# Minibinder variants against the 23S rRNA-intervening sequence protein

The target is the 23S rRNA-intervening sequence protein from Burkholderiales.

Target sequence: MAIHSDLPIYRTGVQLLNLAVRAQVQMPRELKRQMGDKITQNCVDILELMALANAAQKQHRAEYLQALLTKQRAVTVMLRVVFDMRRLSPKLWAESVELLGSIGRQAGGWLKSADRKAPAA

Starting binder: EEQEEIEKEMEEVLLSLEGLIMFTWMLLAYKGEANLDELFKKFSPEQVEEVRKKFNRVIKFINQ

A model of the two together, with the target as the first chain:
């Protein structure tokens, strides 16, 4: 039985949180509060949802994974806004695209297996 | 450097569910959305203080 911290998706999520911290450092003070705090909180929420999905029974697992994907999209949008404002370096933006894409693909794949009924229906 | 140390400390805290819970709650408390004292109902002072030191370093780093 896997501990949440051994999951590849969780390790990717921790790297996303590391990126969110790096991004927040670069922001002007007003933007740290208005956007940075929200981005960082959503990244922590994503980790929490991964841990919940790992511990959950099938029915609740899908709910956690759907919530996770919603937050992954929200982080993507918020980081894009910061990038369009020229307050996120192209390097950090590129890294965020890689991490968020990986999380999206892994959570999407996990959701497919969590939603499937036994074939013997 | 300091960034790498901060990232390593966050990774260490987040290895356990206890660390994840405490870190999450501390972030809410930092934002004024929760009371830090609630952690002492579930966790020992030693557990809380260990995570709090690392959390405070992260916040200081963010606000430099």
């Amino acid at each position: 039985m896997a501990i949440h911290s051994d999951l590849p998706i969780y390790r990717t999520g921790v790297q996303l949180l590391n990126l969110a911290v790096r991004a927040q450092v670069q922001m002007p003070r007003e933007l740290k509060r208005q956007m940075g705090d929200k981005i960082t909180q959503n990244c922590v929420d994503i980790l929490e949802l991964m841990a919940l999905a790992n511990a959950a029974q099938k029915q609740h697992r899908a709910e956690y994974l759907q919530a996770l994907l919603t937050k992954q999209r929200a982080v993507t949008v918020m980081l894009r806004v910061v990038f369009d404002m020229r307050r996120l370096s192209p390097k950090l933006w590129a890294e965020s695209v890689e991490l968020l894409g990986s999380i999206g693909r892994q959570a999407g794949g996990w959701l497919k297996s969590a939603d499937r009924k036994a074939p013997a229906a | 450097e300091e960034q790498e140390e901060i990232e390593k400390e966050m990774e260490e805290v987040l290895l356990s569910l206890e660390g994840l819970i405490m870190f999450t709650w501390m972030l809410l408390a930092y934002k004024g959305e929760a009371n830090l004292d609630e952690l002492f109902k579930k966790f020992s002072p030693e557990q809380v203080e260990e995570v709090r030191k690392k959390f405070n370093r992260v916040i200081k780093f963010i606000n430099q």

All structures and binding changes here are computed predictions, not laboratory measurements.

## Trial 1: p.Glu7Leu

With p.Glu7Leu, the predicted complex seems more tightly bound. In binder helix 1, Glu7 rests against target Asn18 and forms a salt bridge with Arg22. Leucine gives up the bridge but lies against target Asn18, Val21 and Arg22. Binder Val58 also meets target Val21 and binder Leu15 settles against target Ser5, while binder Gln3 draws back from Arg22. Nonpolar cover around Val21 appears to outweigh the charge pair. This variant becomes the working design.

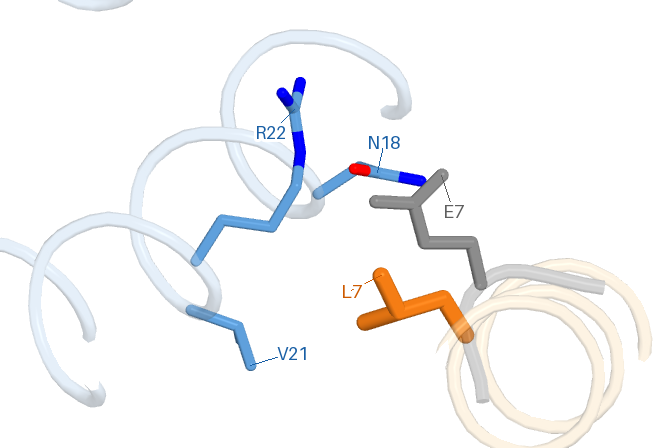
The p.Glu7Leu edit beside target Asn18, Val21 and Arg22, with the old side chain gray, the new one orange and target residues blue. Dashes in these pictures mark polar contacts in a single prediction; only those that persist from model to model count as bonds in the text.

## Trial 2: p.Leu15Ile

All told, the p.Leu15Ile variant is predicted to bind much as before. This helix 1 position keeps its backbone hydrogen bond to target Ser5 and adds one to His4. The branched isoleucine no longer packs against Ser5, however, and binder Leu14 leaves target Leu47. Gains and losses may cancel, and Leu15 stays.

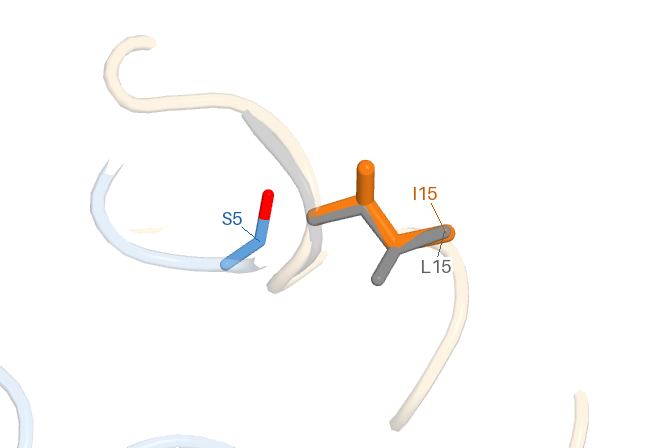
The p.Leu15Ile edit beside target Ser5.

## Trial 3: p.Val58Ala

The binder is altered by p.Val58Ala, and its predicted grip loosens sharply. Val58, in helix 4, covers target Val21, whereas alanine makes no lasting contact. Binder Met10 and Leu14 also lose target Asn18 and Leu47, respectively, suggesting that valine's bulk helps seat helix 1 too. Val58 stays.

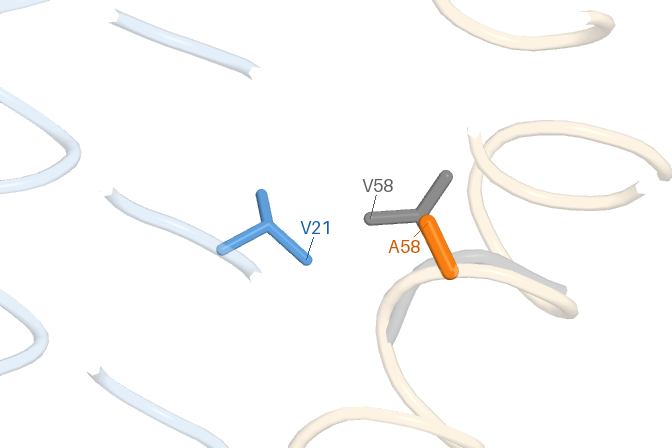
The p.Val58Ala edit beside target Val21.

## Trial 4: p.Thr24Lys

The p.Thr24Lys variant's computed affinity increases. From binder helix 2, threonine reaches only target Val44. Lysine keeps that contact, extends along target Glu48 and forms salt bridges with Asp45 and Glu48. A long, positively charged side chain seems well matched to this acidic patch. Lys24 joins the working design.

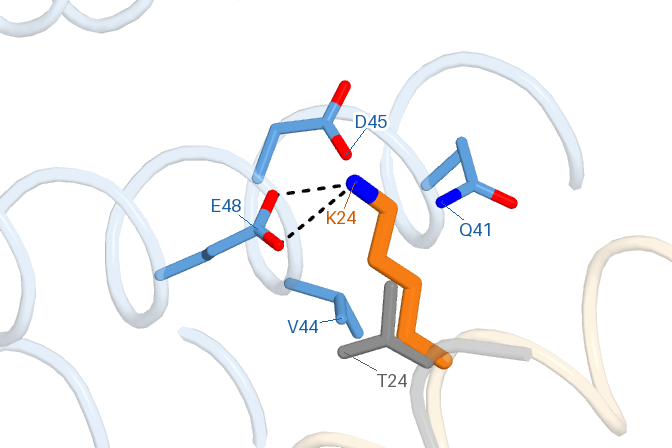
The p.Thr24Lys edit with target Gln41, Val44, Asp45 and Glu48.

## Trial 5: p.Phe61Leu

When p.Phe61Leu is modeled, the complex is essentially unaffected. In binder helix 4, phenylalanine spans target Val21 and Val25. Leucine reaches only Val25, which binder Gln64 now leaves. The ring may be dispensable because other binder residues still cover Val21. The working design keeps Phe61.

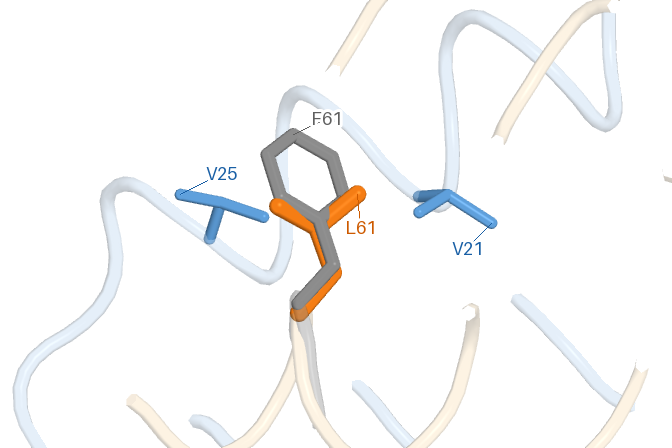
The p.Phe61Leu edit with target Val21 and Val25.

## Trial 6: p.Gln3Glu, p.Lys31Gly and p.Gln47Glu

With p.Gln3Glu, p.Lys31Gly and p.Gln47Glu, the modeled complex seems about as tightly bound. Binder position 3 only grazes target Arg22, even when acidic. Glycine removes Lys31's faint contact with target Asp37 and Gln41, and position 47 stays off the interface. Binder Gln64 loses target Val25. These sites look peripheral, and none of the edits is kept.

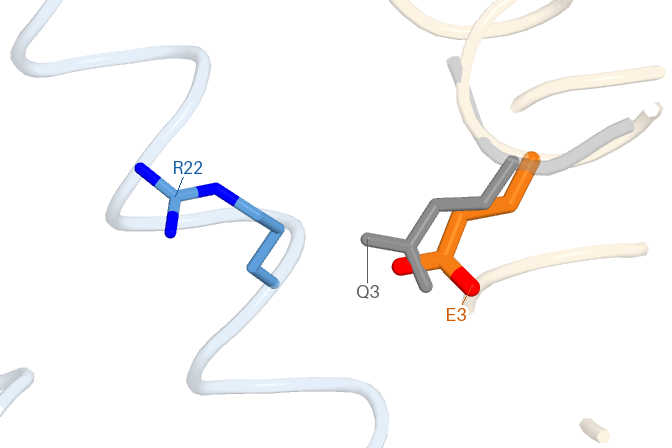
The p.Gln3Glu edit near target Arg22.

## Trial 7: p.Ser16His

Overall, the p.Ser16His variant is expected to bind no differently. Either side chain in this binder loop merely brushes target His4, so the larger ring apparently adds little. Ser16 stays.

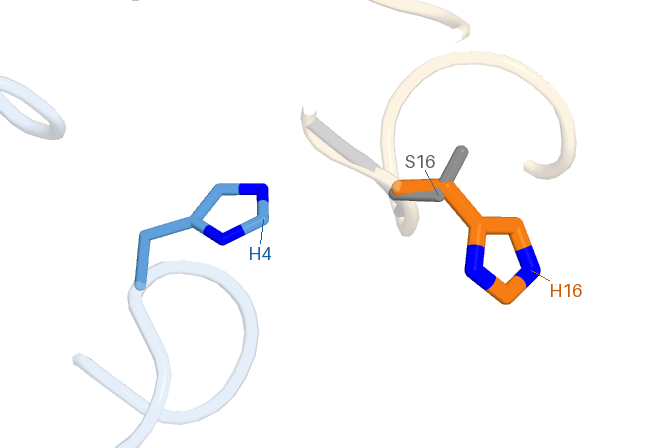
The p.Ser16His edit near target His4.

## Trial 8: p.Leu15Met

The binder takes p.Leu15Met, and its predicted grip stays about as it was. Methionine preserves the packing and backbone hydrogen bond at target Ser5 and also reaches target Val14. The contacts do not explain why this brings no gain. Leu15 stays.

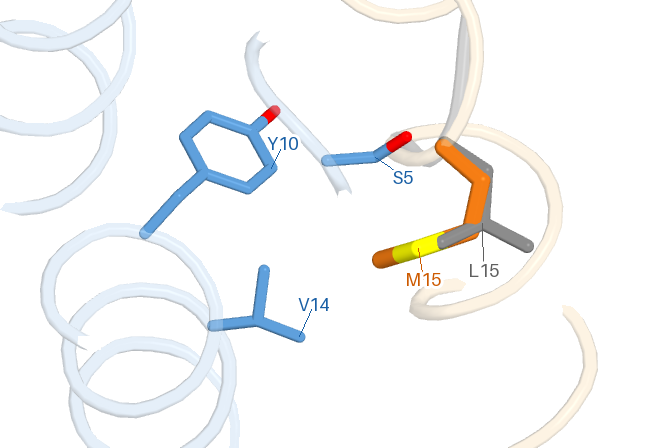
The p.Leu15Met edit with target Ser5, Tyr10 and Val14.

## Trial 9: p.Ile62Leu

The p.Ile62Leu variant's predicted affinity is maintained. In binder helix 4, both isomers sit against target Val21 and Gln24 and make a backbone hydrogen bond with Lys32. The site seems indifferent to where the side chain branches. Ile62 stays.

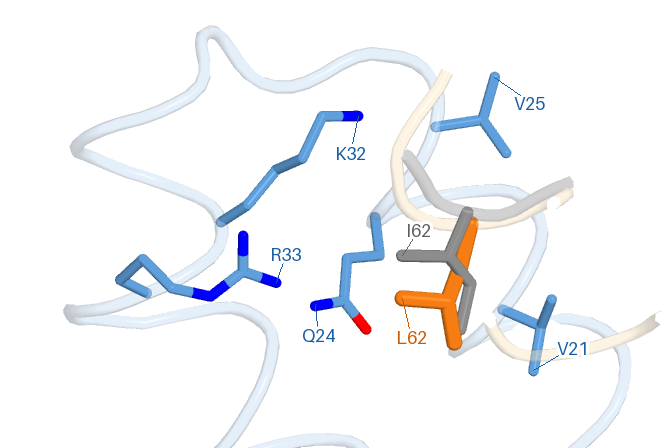
The p.Ile62Leu edit with target Val21, Gln24, Val25, Lys32 and Arg33.

## Trial 10: p.Gln3Asp

Modeling p.Gln3Asp leaves the complex about as stable. Glutamine in binder helix 1 skims target Arg22, while aspartate holds no contact, probably being too short to pair with that charge. Gln3 stays.

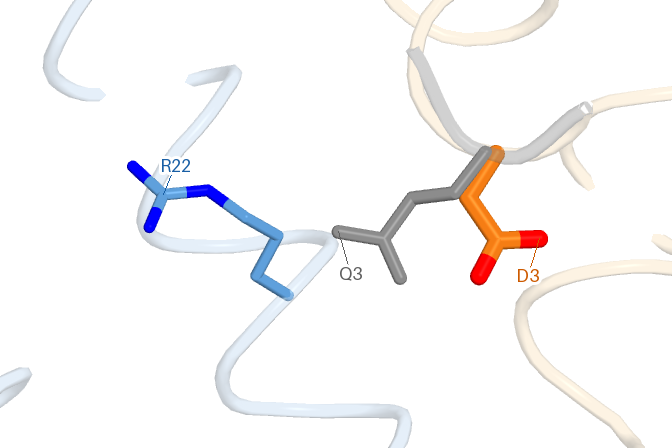
The p.Gln3Asp edit near target Arg22.

## Trial 11: p.Leu17Tyr, p.Phe23Met and p.Leu28Gln

With p.Leu17Tyr, p.Phe23Met and p.Leu28Gln, the predicted complex seems similarly tight. Along binder helix 2, position 17 trades target His4 for Ala51, position 23 lets go of target Val44, and position 28 nearly loses target Gln41. Binder Leu20 and Ile21 meanwhile meet target Glu48, which may compensate. The working design is unchanged.

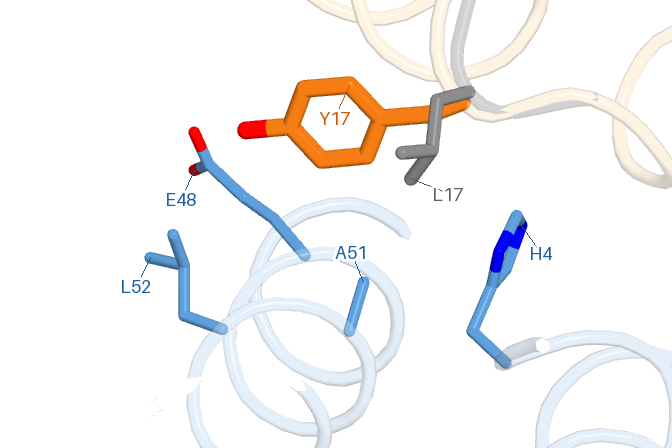
The p.Leu17Tyr edit with target His4, Glu48, Ala51 and Leu52.

## Trial 12: p.Leu15Met, p.Leu17Pro and p.Lys24Arg

All told, the variant with p.Leu15Met, p.Leu17Pro and p.Lys24Arg is predicted to bind about equally well. Methionine again adds contact with target Val14, and proline rests on target His4 as leucine does. Arginine reproduces lysine's packing and its salt bridges to target Asp45 and Glu48, suggesting that either cation serves. None is carried forward.

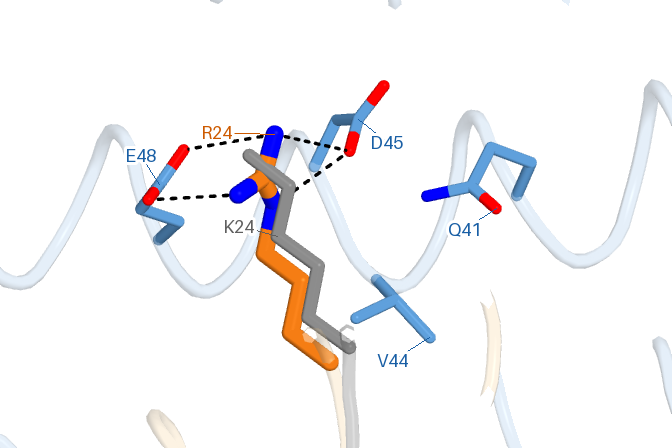
The p.Lys24Arg edit with target Gln41, Val44, Asp45 and Glu48.

## Trial 13: p.Val51Leu

The binder is altered by p.Val51Leu, leaving its computed grip much the same. Neither side chain at this helix 4 position engages the target, which likely explains the indifference. Val51 stays.

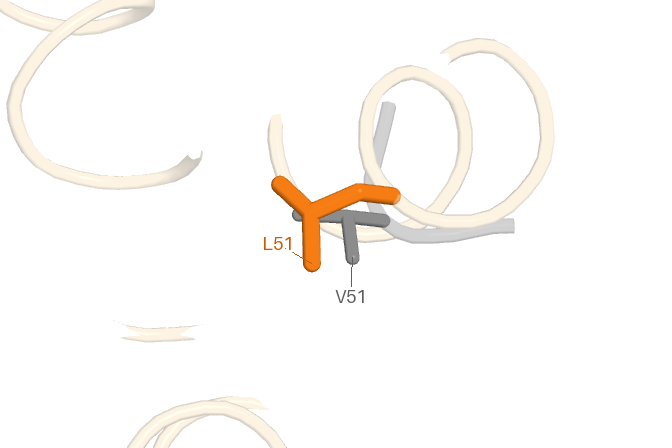
The p.Val51Leu edit, with no target residue near enough to draw.

## Trial 14: p.Leu14Pro

The p.Leu14Pro variant's predicted affinity falls steeply. Binder Leu14 makes a backbone hydrogen bond with target Tyr10 and leans on target Leu47. With proline, the binder cannot be placed reliably, so its contacts are unknown. Proline lacks an amide hydrogen and restricts the backbone, and it plausibly distorts this end of helix 1. The edit is dropped.

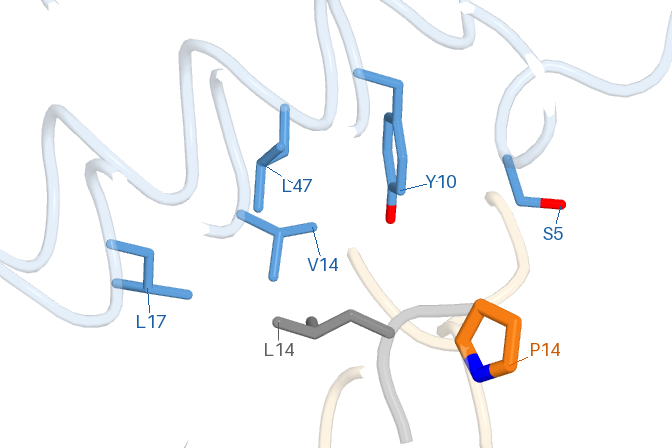
The p.Leu14Pro edit with target Ser5, Tyr10, Val14, Leu17 and Leu47.

## Trial 15: p.Glu1Ser, p.Leu14Val and p.Phe61Leu

When p.Glu1Ser, p.Leu14Val and p.Phe61Leu are modeled together, the complex is stabilized. Binder Val14 retains the links to target Tyr10 and Leu47 and also nestles against target Val14 and Leu17. Binder position 1 remains off the interface, and Leu61 keeps target Val25 but not Val21. Elsewhere in the binder, Leu15 shifts its backbone hydrogen bond from target Ser5 to His4, Leu20 gains target Glu48, and Gln64 loses target Val25.

Since p.Phe61Leu alone is neutral, valine's fit in the hydrophobic patch is a plausible contributor, but no variant isolates it. All three edits enter the working design.

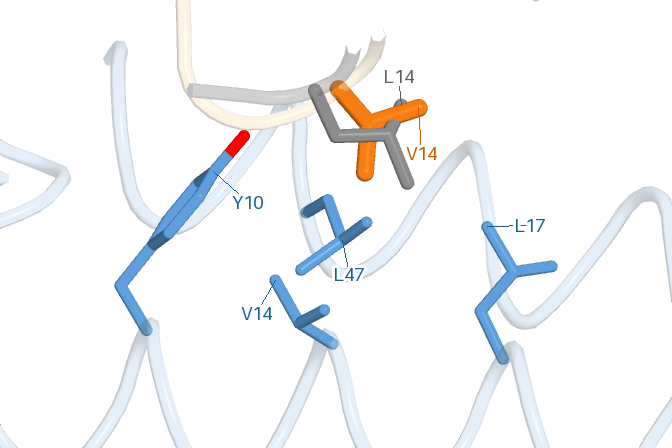
The p.Leu14Val edit with target Tyr10, Val14, Leu17 and Leu47.

## Trial 16: p.Glu11Lys, p.Leu15Glu and p.Lys24Arg

With p.Glu11Lys, p.Leu15Glu and p.Lys24Arg, the modeled complex seems about as tightly bound. Binder Lys11 still touches target Val14 but lacks glutamate's hydrogen bond to target Asn18. Binder Met10 and Val14 also lose target Asn18 and Leu17, respectively. In possible compensation, binder Glu15 adds a backbone hydrogen bond to target Ser5, and Arg24 bridges to target Asp45, which Lys24 no longer does in the working design. None is kept.

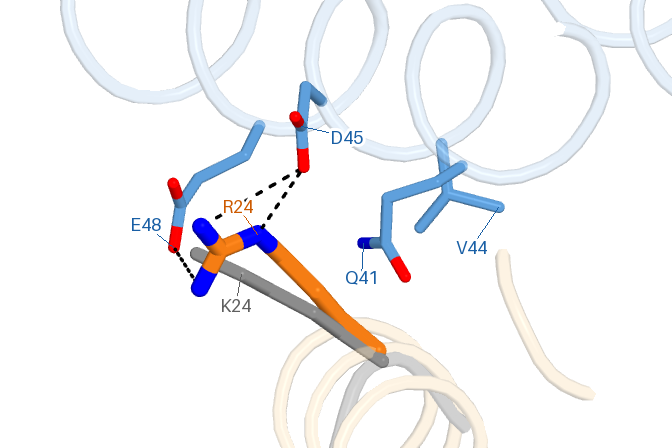
The p.Lys24Arg edit beside target Gln41, Val44, Asp45 and Glu48.

## Trial 17: p.Leu7Val, p.Leu61Val and p.Ile62Phe

Overall, the variant with p.Leu7Val, p.Leu61Val and p.Ile62Phe is predicted to bind far more weakly. The shorter binder Val7 keeps target Asn18 but loses Val21 and Arg22, and binder Val61 only grazes target Val21 and Val25. Binder Phe62 retains isoleucine's contacts and adds target Thr40. Binder Val58 leaves target Val21, and binder Glu11 replaces Met10 in packing against target Asn18. Thinner cover around Val21 may explain the drop, though no single edit can be blamed. The working design is unchanged.

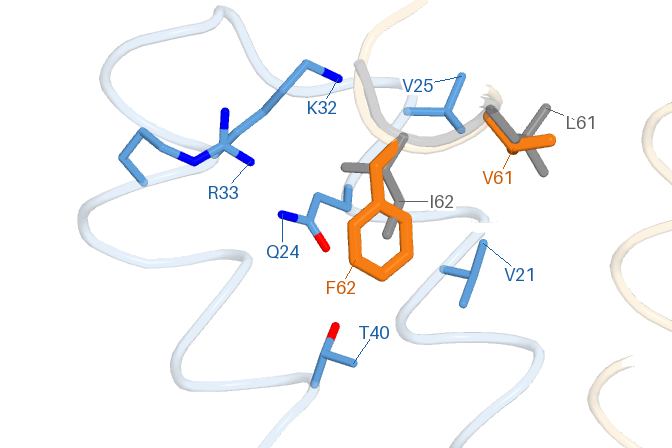
The p.Ile62Phe and p.Leu61Val edits with target Val21, Gln24, Val25, Lys32, Arg33 and Thr40.

## The resulting design

The best design is that of trial 15, carrying p.Glu1Ser, p.Glu7Leu, p.Leu14Val, p.Thr24Lys and p.Phe61Leu. Its interface is confidently modeled, and its predicted binding is far better than the starting binder's.

Final binder: SEQEEILKEMEEVVLSLEGLIMFKWMLLAYKGEANLDELFKKFSPEQVEEVRKKFNRVIKLINQ

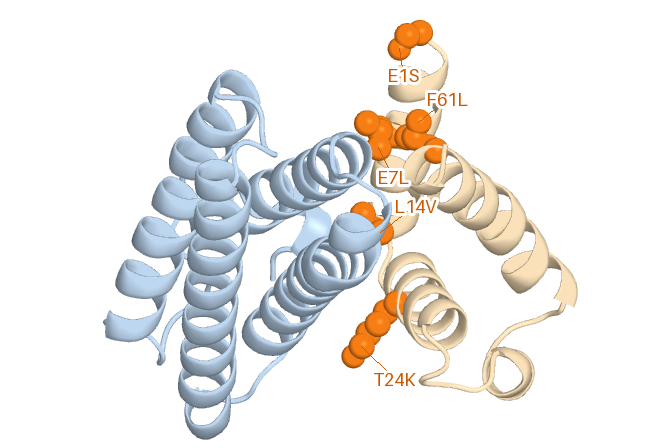
The whole final complex, with the target pale blue, the binder pale orange and side chains that differ from the start as orange spheres.

## What the predictions favor

The predictions favor hydrophobic cover around target Val21 and Val25, supplied by binder Leu7, Met10, Val58, leucine or phenylalanine at 61, and isoleucine or leucine at 62. At binder position 14, they favor an aliphatic residue that keeps the backbone hydrogen bond to target Tyr10, with valine reaching target Val14, Leu17 and Leu47 in the best design.

On binder helix 2, they favor lysine or arginine at 24, facing target Asp45 and Glu48, amid nonpolar residues at 20, 23, 27 and 28 that line the target from Thr40 to Glu48. Binder positions 3, 15, 16 and 51 tolerate the substitutions tried without benefit. The changes to avoid are proline at 14, alanine at 58, and the combination of valines at 7 and 61 with phenylalanine at 62.